# Reshaping a minibinder, side chain by side chain

Our target was the Glycine-rich domain-containing protein-like.

Target sequence: MTMERPRVTAAALKARLDGAFFSGVVRHFVRTTGEEPAIVERQVLECLRYLYLISRYPEPLAGLFLPVEQAIDEVWHYLILQTREYRELCEERLPGRFFIHHRSLPYEDYQEAQASREQAIEEALRWLPLYRDEFGPFDEGALPHWTMVRFLHERLGLSLEAIAALDAGNGAALSSVERAR

Starting minibinder: MEEKEQRKILRKFIDDVLELKGLSKEDRRKGIKELFESFVAEYKKNGLTFYSDDDKENIYIIVSILVNRADENQ

Computed backbone of the complex, before any changes:
């Protein structure tokens, strides 16, 4: 018996937040940052995708690595300050049904930089196929918000399509570097 | 023009590392290190610079992880 789970649409994720709550978060960041509403909506969506993955895959993603850039982390901090709504999101609306604590890493824990760096990179790479499986491939809107995707695309020249294929054929993805541009 | 040369050097590095598939884990590790040193030297020879020392090290680590995964998926 083969069961293919449908991808979680942006609409389905937004629905996990109360519609008024989602709109309120978007308005907050539009007002405070001056960003275009569509850009802010995408930032909130990417934050929800991040939280969804933690909730869905707590053991595979139990590392210390923060896979998202500052704009998404700021959305997350703001959601945490909405204490009742955030608790409801984590414990009742996300699939894991547990409170997601903010992951802070004390600076001193980087003293084993070489081993820590390798583990952080492995952890970051773990997120990529999980994101793809749940939401589809990273696109231009997601690119600036996911640290490893940004690095692979900008520094290694991988296309977004190649990045989406990494788990199943890393050699093939590396071989497509010249075709990315 | 720099982007084209950068991509050629990167592609050669990646191709050379991929030829290490099938070696023991230790021999693959040693080969990747040697190839990376050659890659860095070729970068300098062509007047290219890395964004930072961290960026350079991250490239090494990422390529190593990706090659090891490709070998496991054969």
């Amino acid at each position: 018996m083969t069961m293919e789970r449908p991808r979680v649409t942006a609409a389905a994720l937004k629905a996990r937040l109360d519609g008024a709550f989602f709109s309120g978060v978007v308005r907050h960041f539009v007002r405070t940052t001056g960003e275009e509403p569509a850009i802010v909506e995408r930032q909130v969506l990417e934050c929800l995708r991040y939280l969804y993955l933690i909730s869905r895959y707590p053991e595979p993603l139990a590392g210390l690595f923060l896979p998202v850039e500052q704009a998404i982390d700021e959305v997350w901090h703001y959601l945490i300050l909405q204490t009742r709504e955030y608790r409801e999101l984590c414990e009742e609306r996300l699939p894991g049904r547990f409170f997601i604590h903010h992951r802070s890493l004390p600076y001193e824990d980087y003293q084993e930089a070489q081993a820590s760096r390798e583990q952080a990179i492995e952890e970051a790479l773990r997120w990529l196929p999980l994101y793809r499986d749940e939401f589809g491939p990273f696109d231009e809107g997601a690119l600036p918000h996911w640290t490893m995707v940004r690095f692979l695309h900008e520094r290694l020249g991988l296309s977004l399509e190649a990045i989406a294929a990494l788990d199943a054929g890393n050699g093939a993805a590396l071989s497509s570097v010249e075709r990315a541009r | 023009m720099e982007e084209k040369e950068q991509r050629k050097i990167l592609r050669k590095f990646i191709d050379d590392v991929l030829e290490l598939k099938g070696l023991s884990k230790e021999d693959r590790r040693k080969g990747i290190k040697e190839l990376f040193e050659s890659f860095v030297a070729e970068y300098k020879k062509n007047g290219l610079t890395f964004y930072s020392d961290d960026d350079k090290e991250n490239i090494y680590i990422i390529v190593s992880i990706l090659v090891n995964r490709a070998d496991e998926n054969q």

All structures and binding effects here were computed rather than measured.

## Helix 3 and the loop before it

Against the target, I62T made for a better predicted binder. In the binder's helix 3, Ile62 had rested against the target's Ile121, Met148 and Phe151, whereas threonine met Phe151 and Leu156. That is a greasy neighborhood for a hydroxyl group, so perhaps the smaller size was what helped. This variant became the parent sequence.

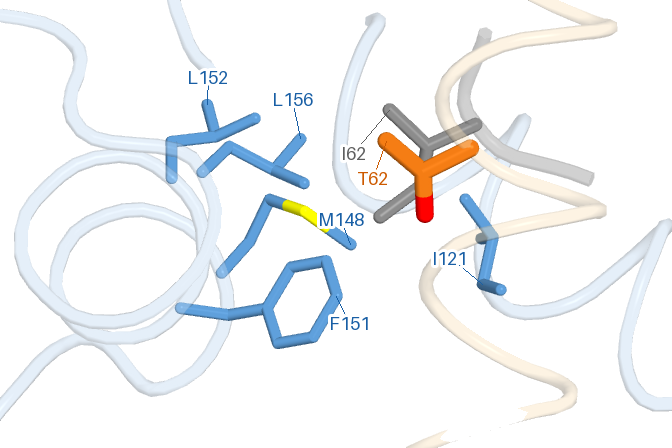
I62T beside the target's Ile121, Met148, Phe151 and Leu156, with the old side chain gray, the new one orange and target residues blue. Each close-up shows one of several predicted models, with close polar atoms joined by dashes; the description keeps to bonds found in a majority of the models.

With E57Y/I61P/A70L, all in helix 3, affinity was expected to fall sharply. Tyr57 still lay against the target's Arg117, but Pro61 lost that contact, and Leu70 found no lasting partner. You might suspect the proline, which disrupts helical hydrogen bonding, but the changes came together, and we cannot single one out. None was kept.

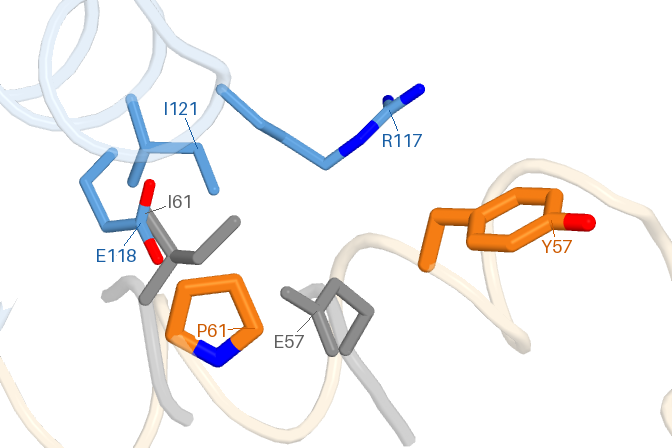
I61P and E57Y with the target's Arg117, Glu118 and Ile121.

Relative to the parent sequence, Y51F strengthened the modelled association, and it was carried forward. Tyr51, in the loop before helix 3, had only grazed the target's Arg155. Phenylalanine settled against it, as did the binder's neighboring Phe50. Removing the hydroxyl may have let the loop sit closer to the arginine.

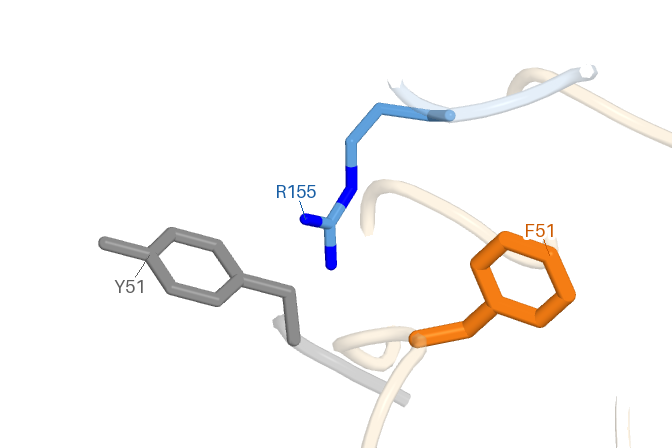
Y51F by the target's Arg155, with the old binder laid onto the new pose.

With D55E included, the binder was predicted to track the parent sequence closely. Either acid at this helix 3 position formed a salt bridge with the target's Arg155, suggesting that charge counted for more than length here. Asp55 stayed.

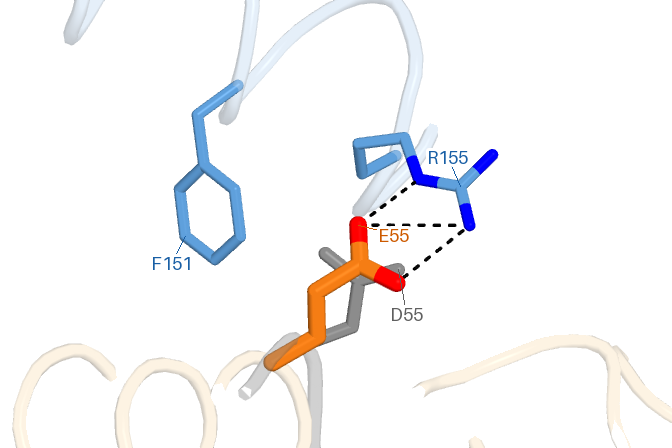
D55E with the target's Phe151 and Arg155.

The bottom line on L10E/D54A/D55E was much poorer predicted binding. In helix 1, Glu10 put a charge against the target's Leu156, where leucine had offered a nonpolar partner. In helix 3, Ala54 gave up the salt bridge to the target's Arg117, while Glu55 kept the one to Arg155. The whole pose also shifted. Either of the first two changes could plausibly have hurt, and the variant was dropped.

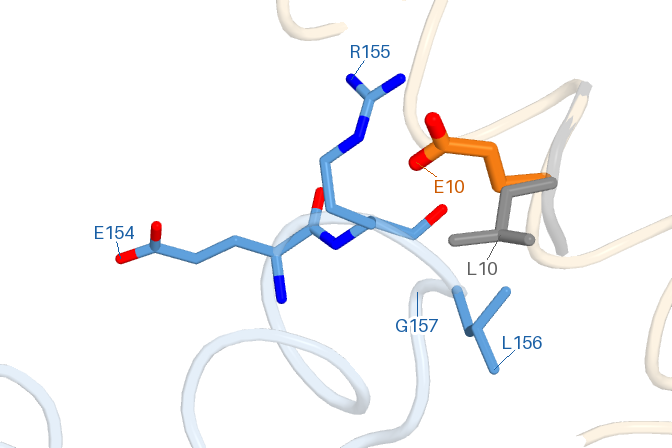
L10E near the target's Arg155 and Leu156, with the old binder laid onto the new pose.

Predicted affinity for the E57D variant went down, so Glu57 remained in helix 3. Both acids leaned on the target's Arg117, and that contact does not explain the result. Elsewhere, the binder's Phe50 left the target's Arg155, and the binder's Arg7 approached the like charge of the target's Arg181, so the cost may have been indirect.

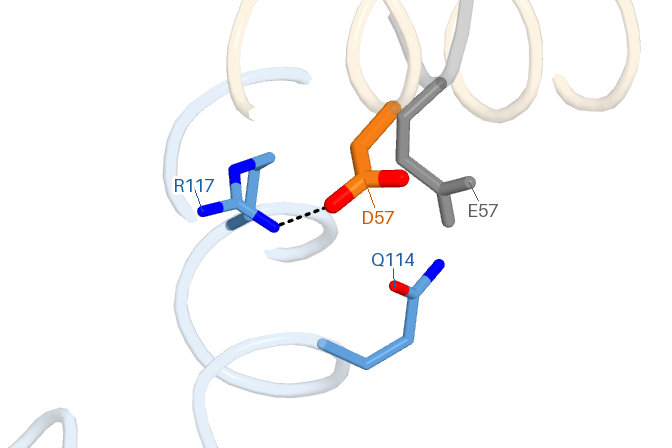
E57D with the target's Gln114 and Arg117.

Against the target, F50L/F51Q/D54A made for a far worse binder in the predictions, and it was set aside. In the loop, Leu50 lost touch with the target's Arg155, although Gln51 still reached it. Ala54 again could not pair with the target's Arg117. Both aromatic rings and an acid went at once, so their shares of the loss remained unknown.

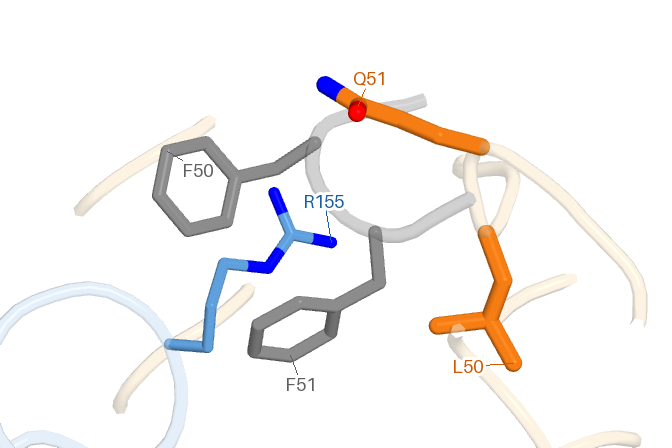
F51Q and F50L by the target's Arg155, with the old binder laid onto the new pose.

With D54Y, affinity was expected to decrease. Here we had position 54 on its own: tyrosine lay against the target's Arg117 but could not replace the aspartate's salt bridge. We can infer that this spot on helix 3 benefited from a negative charge more than from added surface. The parent sequence kept Asp54.

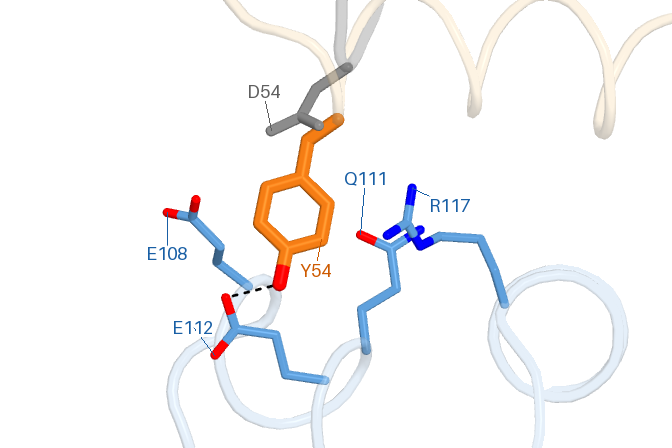
D54Y among the target's Glu108, Gln111, Glu112 and Arg117.

## Along helices 1 and 3

Relative to the parent sequence, L10I strengthened the predicted association, and it joined I62T and Y51F. Both isomers touched the target's Leu156 from helix 1, so the visible differences lay elsewhere. The binder's Gln6 and Tyr43 gained hydrogen bonds to the target's Arg155, while its Phe50 slipped off that arginine and its Arg11 lost hydrogen bonds to the target's backbone at Leu174 and Ser175. Isoleucine branches closer to the main chain, which may have seated the helix differently.

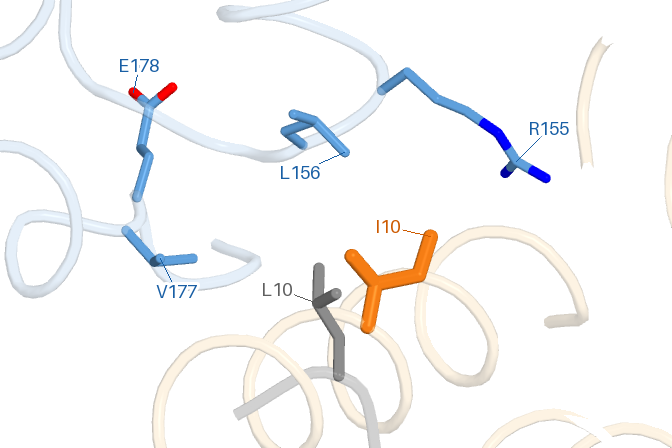
L10I with the target's Arg155, Leu156, Val177 and Glu178.

Predicted affinity for the N58D variant fell, and the change was not kept. Asn58, in helix 3, had hydrogen-bonded to the target's Arg117 while touching its Phe151. Aspartate made a salt bridge instead and also met the target's Ile121. Why would that be worse? Possibly, stripping water from a charge beside those nonpolar residues cost more than the bridge returned.

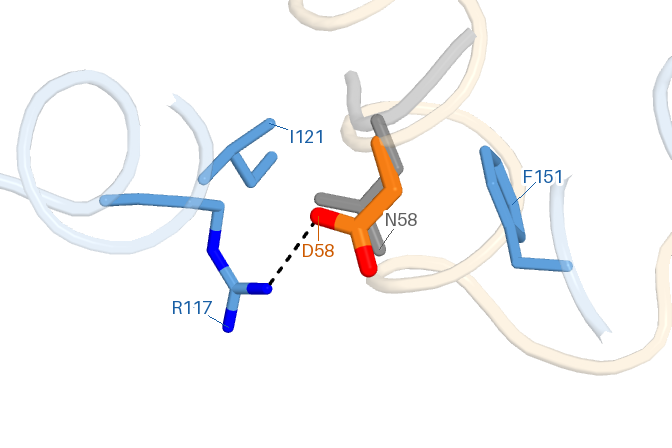
N58D with the target's Arg117, Ile121 and Phe151.

With Q6E/L18I/A70I included, the binder was predicted to outbind the parent sequence. In helix 1, Glu6 turned a hydrogen bond with the target's Arg155 into a salt bridge, and Ile18 preserved the contact with the target's Leu174. Late in helix 3, Ile70 reached the target's Gly171 and Leu174, where alanine had met Asn170. Charge pairing and extra nonpolar surface could both have helped, though no change was tested alone. All three were carried forward.

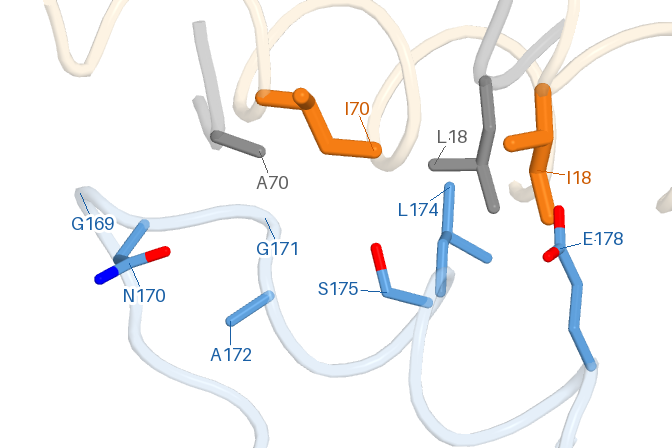
A70I and L18I near the target's Asn170, Gly171 and Leu174.

The bottom line on D15E was essentially unaffected binding, as computed. Neither acid at this helix 1 position held a lasting contact with the target, which probably explains the indifference. A salt bridge appeared between the binder's Arg69 and the target's Glu122 without evident benefit, and Asp15 was retained.

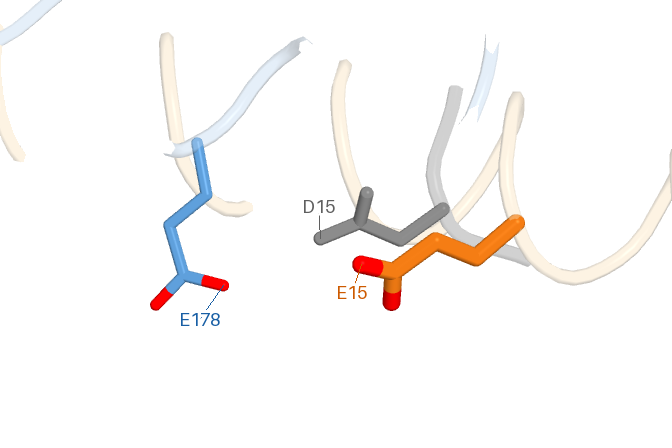
D15E and the target's Glu178.

Predicted affinity for the I65F variant went down. From helix 3, Ile65 had nestled against the target's Ile121, Glu122 and Leu125, and phenylalanine traded Leu125 for Glu118. The large, flat ring presumably fitted this surface less well than a compact, branched side chain. Ile65 stayed.

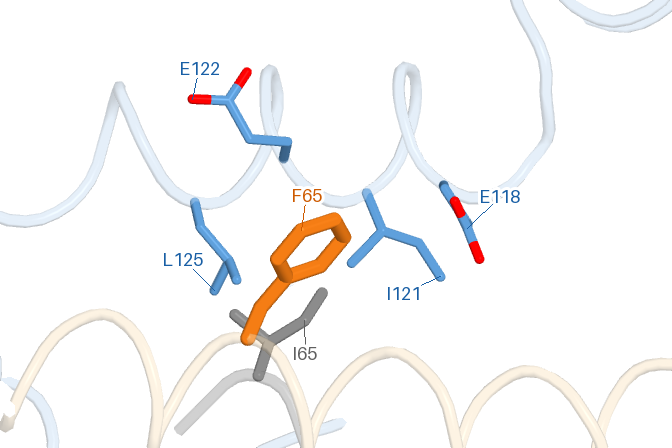
I65F with the target's Glu118, Ile121, Glu122 and Leu125.

Against the target, R11L made for a worse predicted binder and was discarded. Arg11, in helix 1, had lain against the target's Val177 and hydrogen-bonded to its backbone. Leucine touched the target's Arg179 instead. Its side chain cannot donate a hydrogen bond, which may account for the loss.

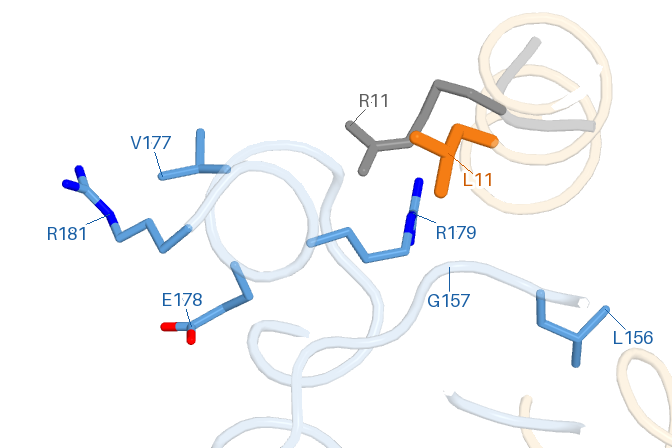
R11L near the target's Val177, Glu178 and Arg179.

## Around the target's Arg155 and its hydrophobic surface

With D55Y, affinity was expected to decrease. From helix 3, the ring rested on the target's Phe151 and Arg155, but the salt bridge to that arginine was gone, along with the hydrogen bond from the binder's Tyr43. Recall that D55E alone had been tolerated. Together, those variants suggested a preference for an acid, and Asp55 remained.

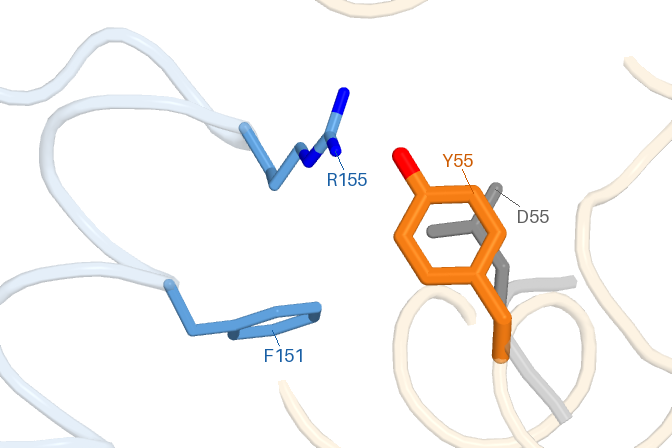
D55Y with the target's Phe151 and Arg155.

Relative to the parent sequence, R11Q/D55E/I61L greatly weakened the modelled association. In helix 1, Gln11 still touched the target's Val177 but lacked the backbone hydrogen bond. In helix 3, Glu55 this time only brushed the target's Arg155, while Leu61 kept isoleucine's partners. The lost polar links were plausible causes, though neither was isolated, and none of these changes was kept.

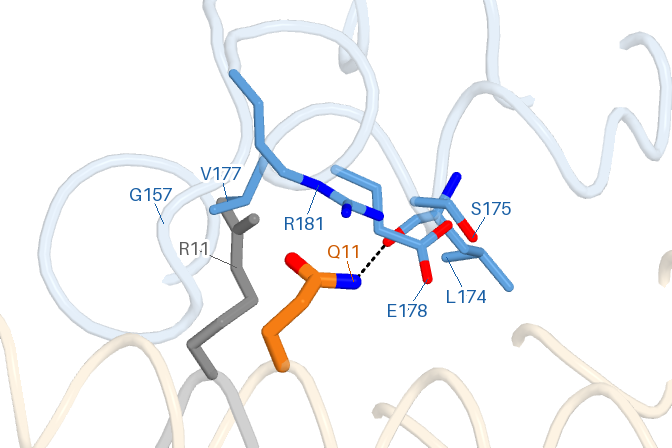
R11Q near the target's Ser175, Val177 and Glu178.

The bottom line on E6H/I65F/R69F was far poorer predicted binding, so the parent sequence stood. His6, in helix 1, offered the target's Arg155 hydrogen bonds in place of a salt bridge. In helix 3, both new rings reached the target's Leu125, but the binder's Leu66 lost hold of that residue and of the target's Leu174, perhaps through crowding. I65F had already hurt alone, and the other changes may have added to it.

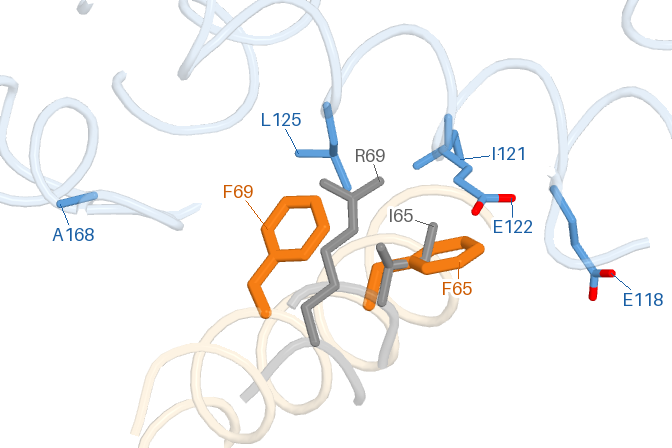
I65F and R69F with the target's Ile121, Glu122 and Leu125.

Predicted affinity for the I59D variant dropped steeply, and it was rejected. Ile59, in helix 3, had sat against the target's Phe151 and Leu156. The variant could not be placed reliably on the target, so its contacts were uncertain. The likely trouble was a charge pushed into a hydrophobic patch.

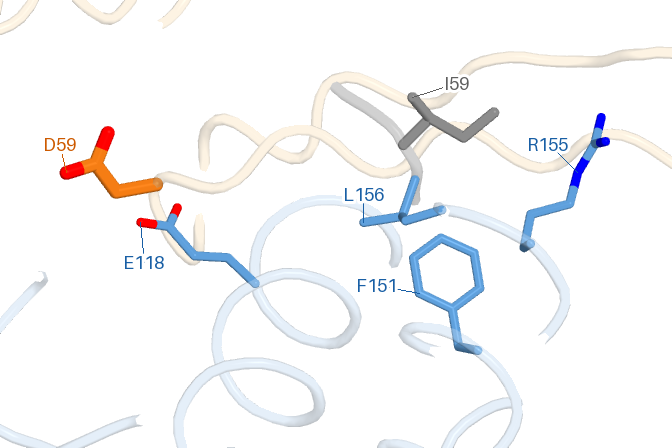
I59D near the target's Phe151 and Leu156, with the variant laid onto the earlier design's pose.

## The interface as a whole

The best design carried Q6E/L10I/L18I/Y51F/I62T/A70I. It was predicted to bind far better than the starting minibinder, with a confidently modelled interface.

Final sequence: MEEKEERKIIRKFIDDVIELKGLSKEDRRKGIKELFESFVAEYKKNGLTFFSDDDKENIYITVSILVNRIDENQ

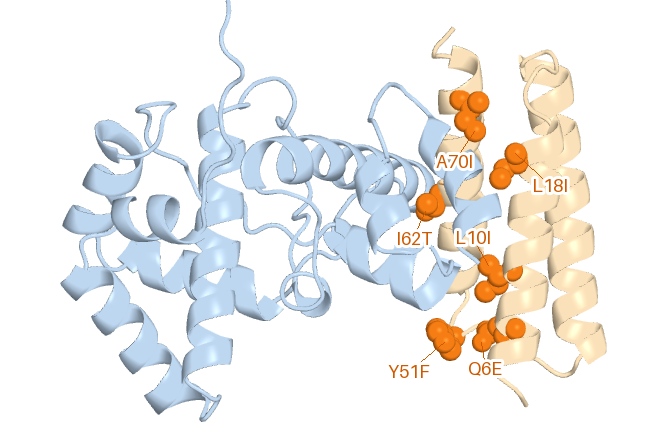
The final complex, with the target pale blue, the binder pale orange and side chains that differ from the start as orange spheres.

So what did this target want? The predictions favored acids facing its arginines: the binder's Asp54 for the target's Arg117, and Glu6 and Asp55 for its Arg155, supported by the binder's Phe51 and Tyr43. Beside Arg117, they preferred neutral asparagine at binder position 58 and glutamate at 57 over aspartate at either. At position 11 they favored arginine, reaching the target's backbone.

On the nonpolar surface, they favored compact, branched side chains. The binder's Ile10, Ile59 and Thr62 covered the target's Phe151 and Leu156 patch, its Ile61 and Ile65 met the target's Ile121, and its Ile18 and Ile70 met the target's Leu174.

They argued against a charge at binder position 59, tyrosine in place of the acids at 54 and 55, and phenylalanine at 65. A charge at 10 and proline at 61 also looked worth avoiding, though that evidence came only from combined changes.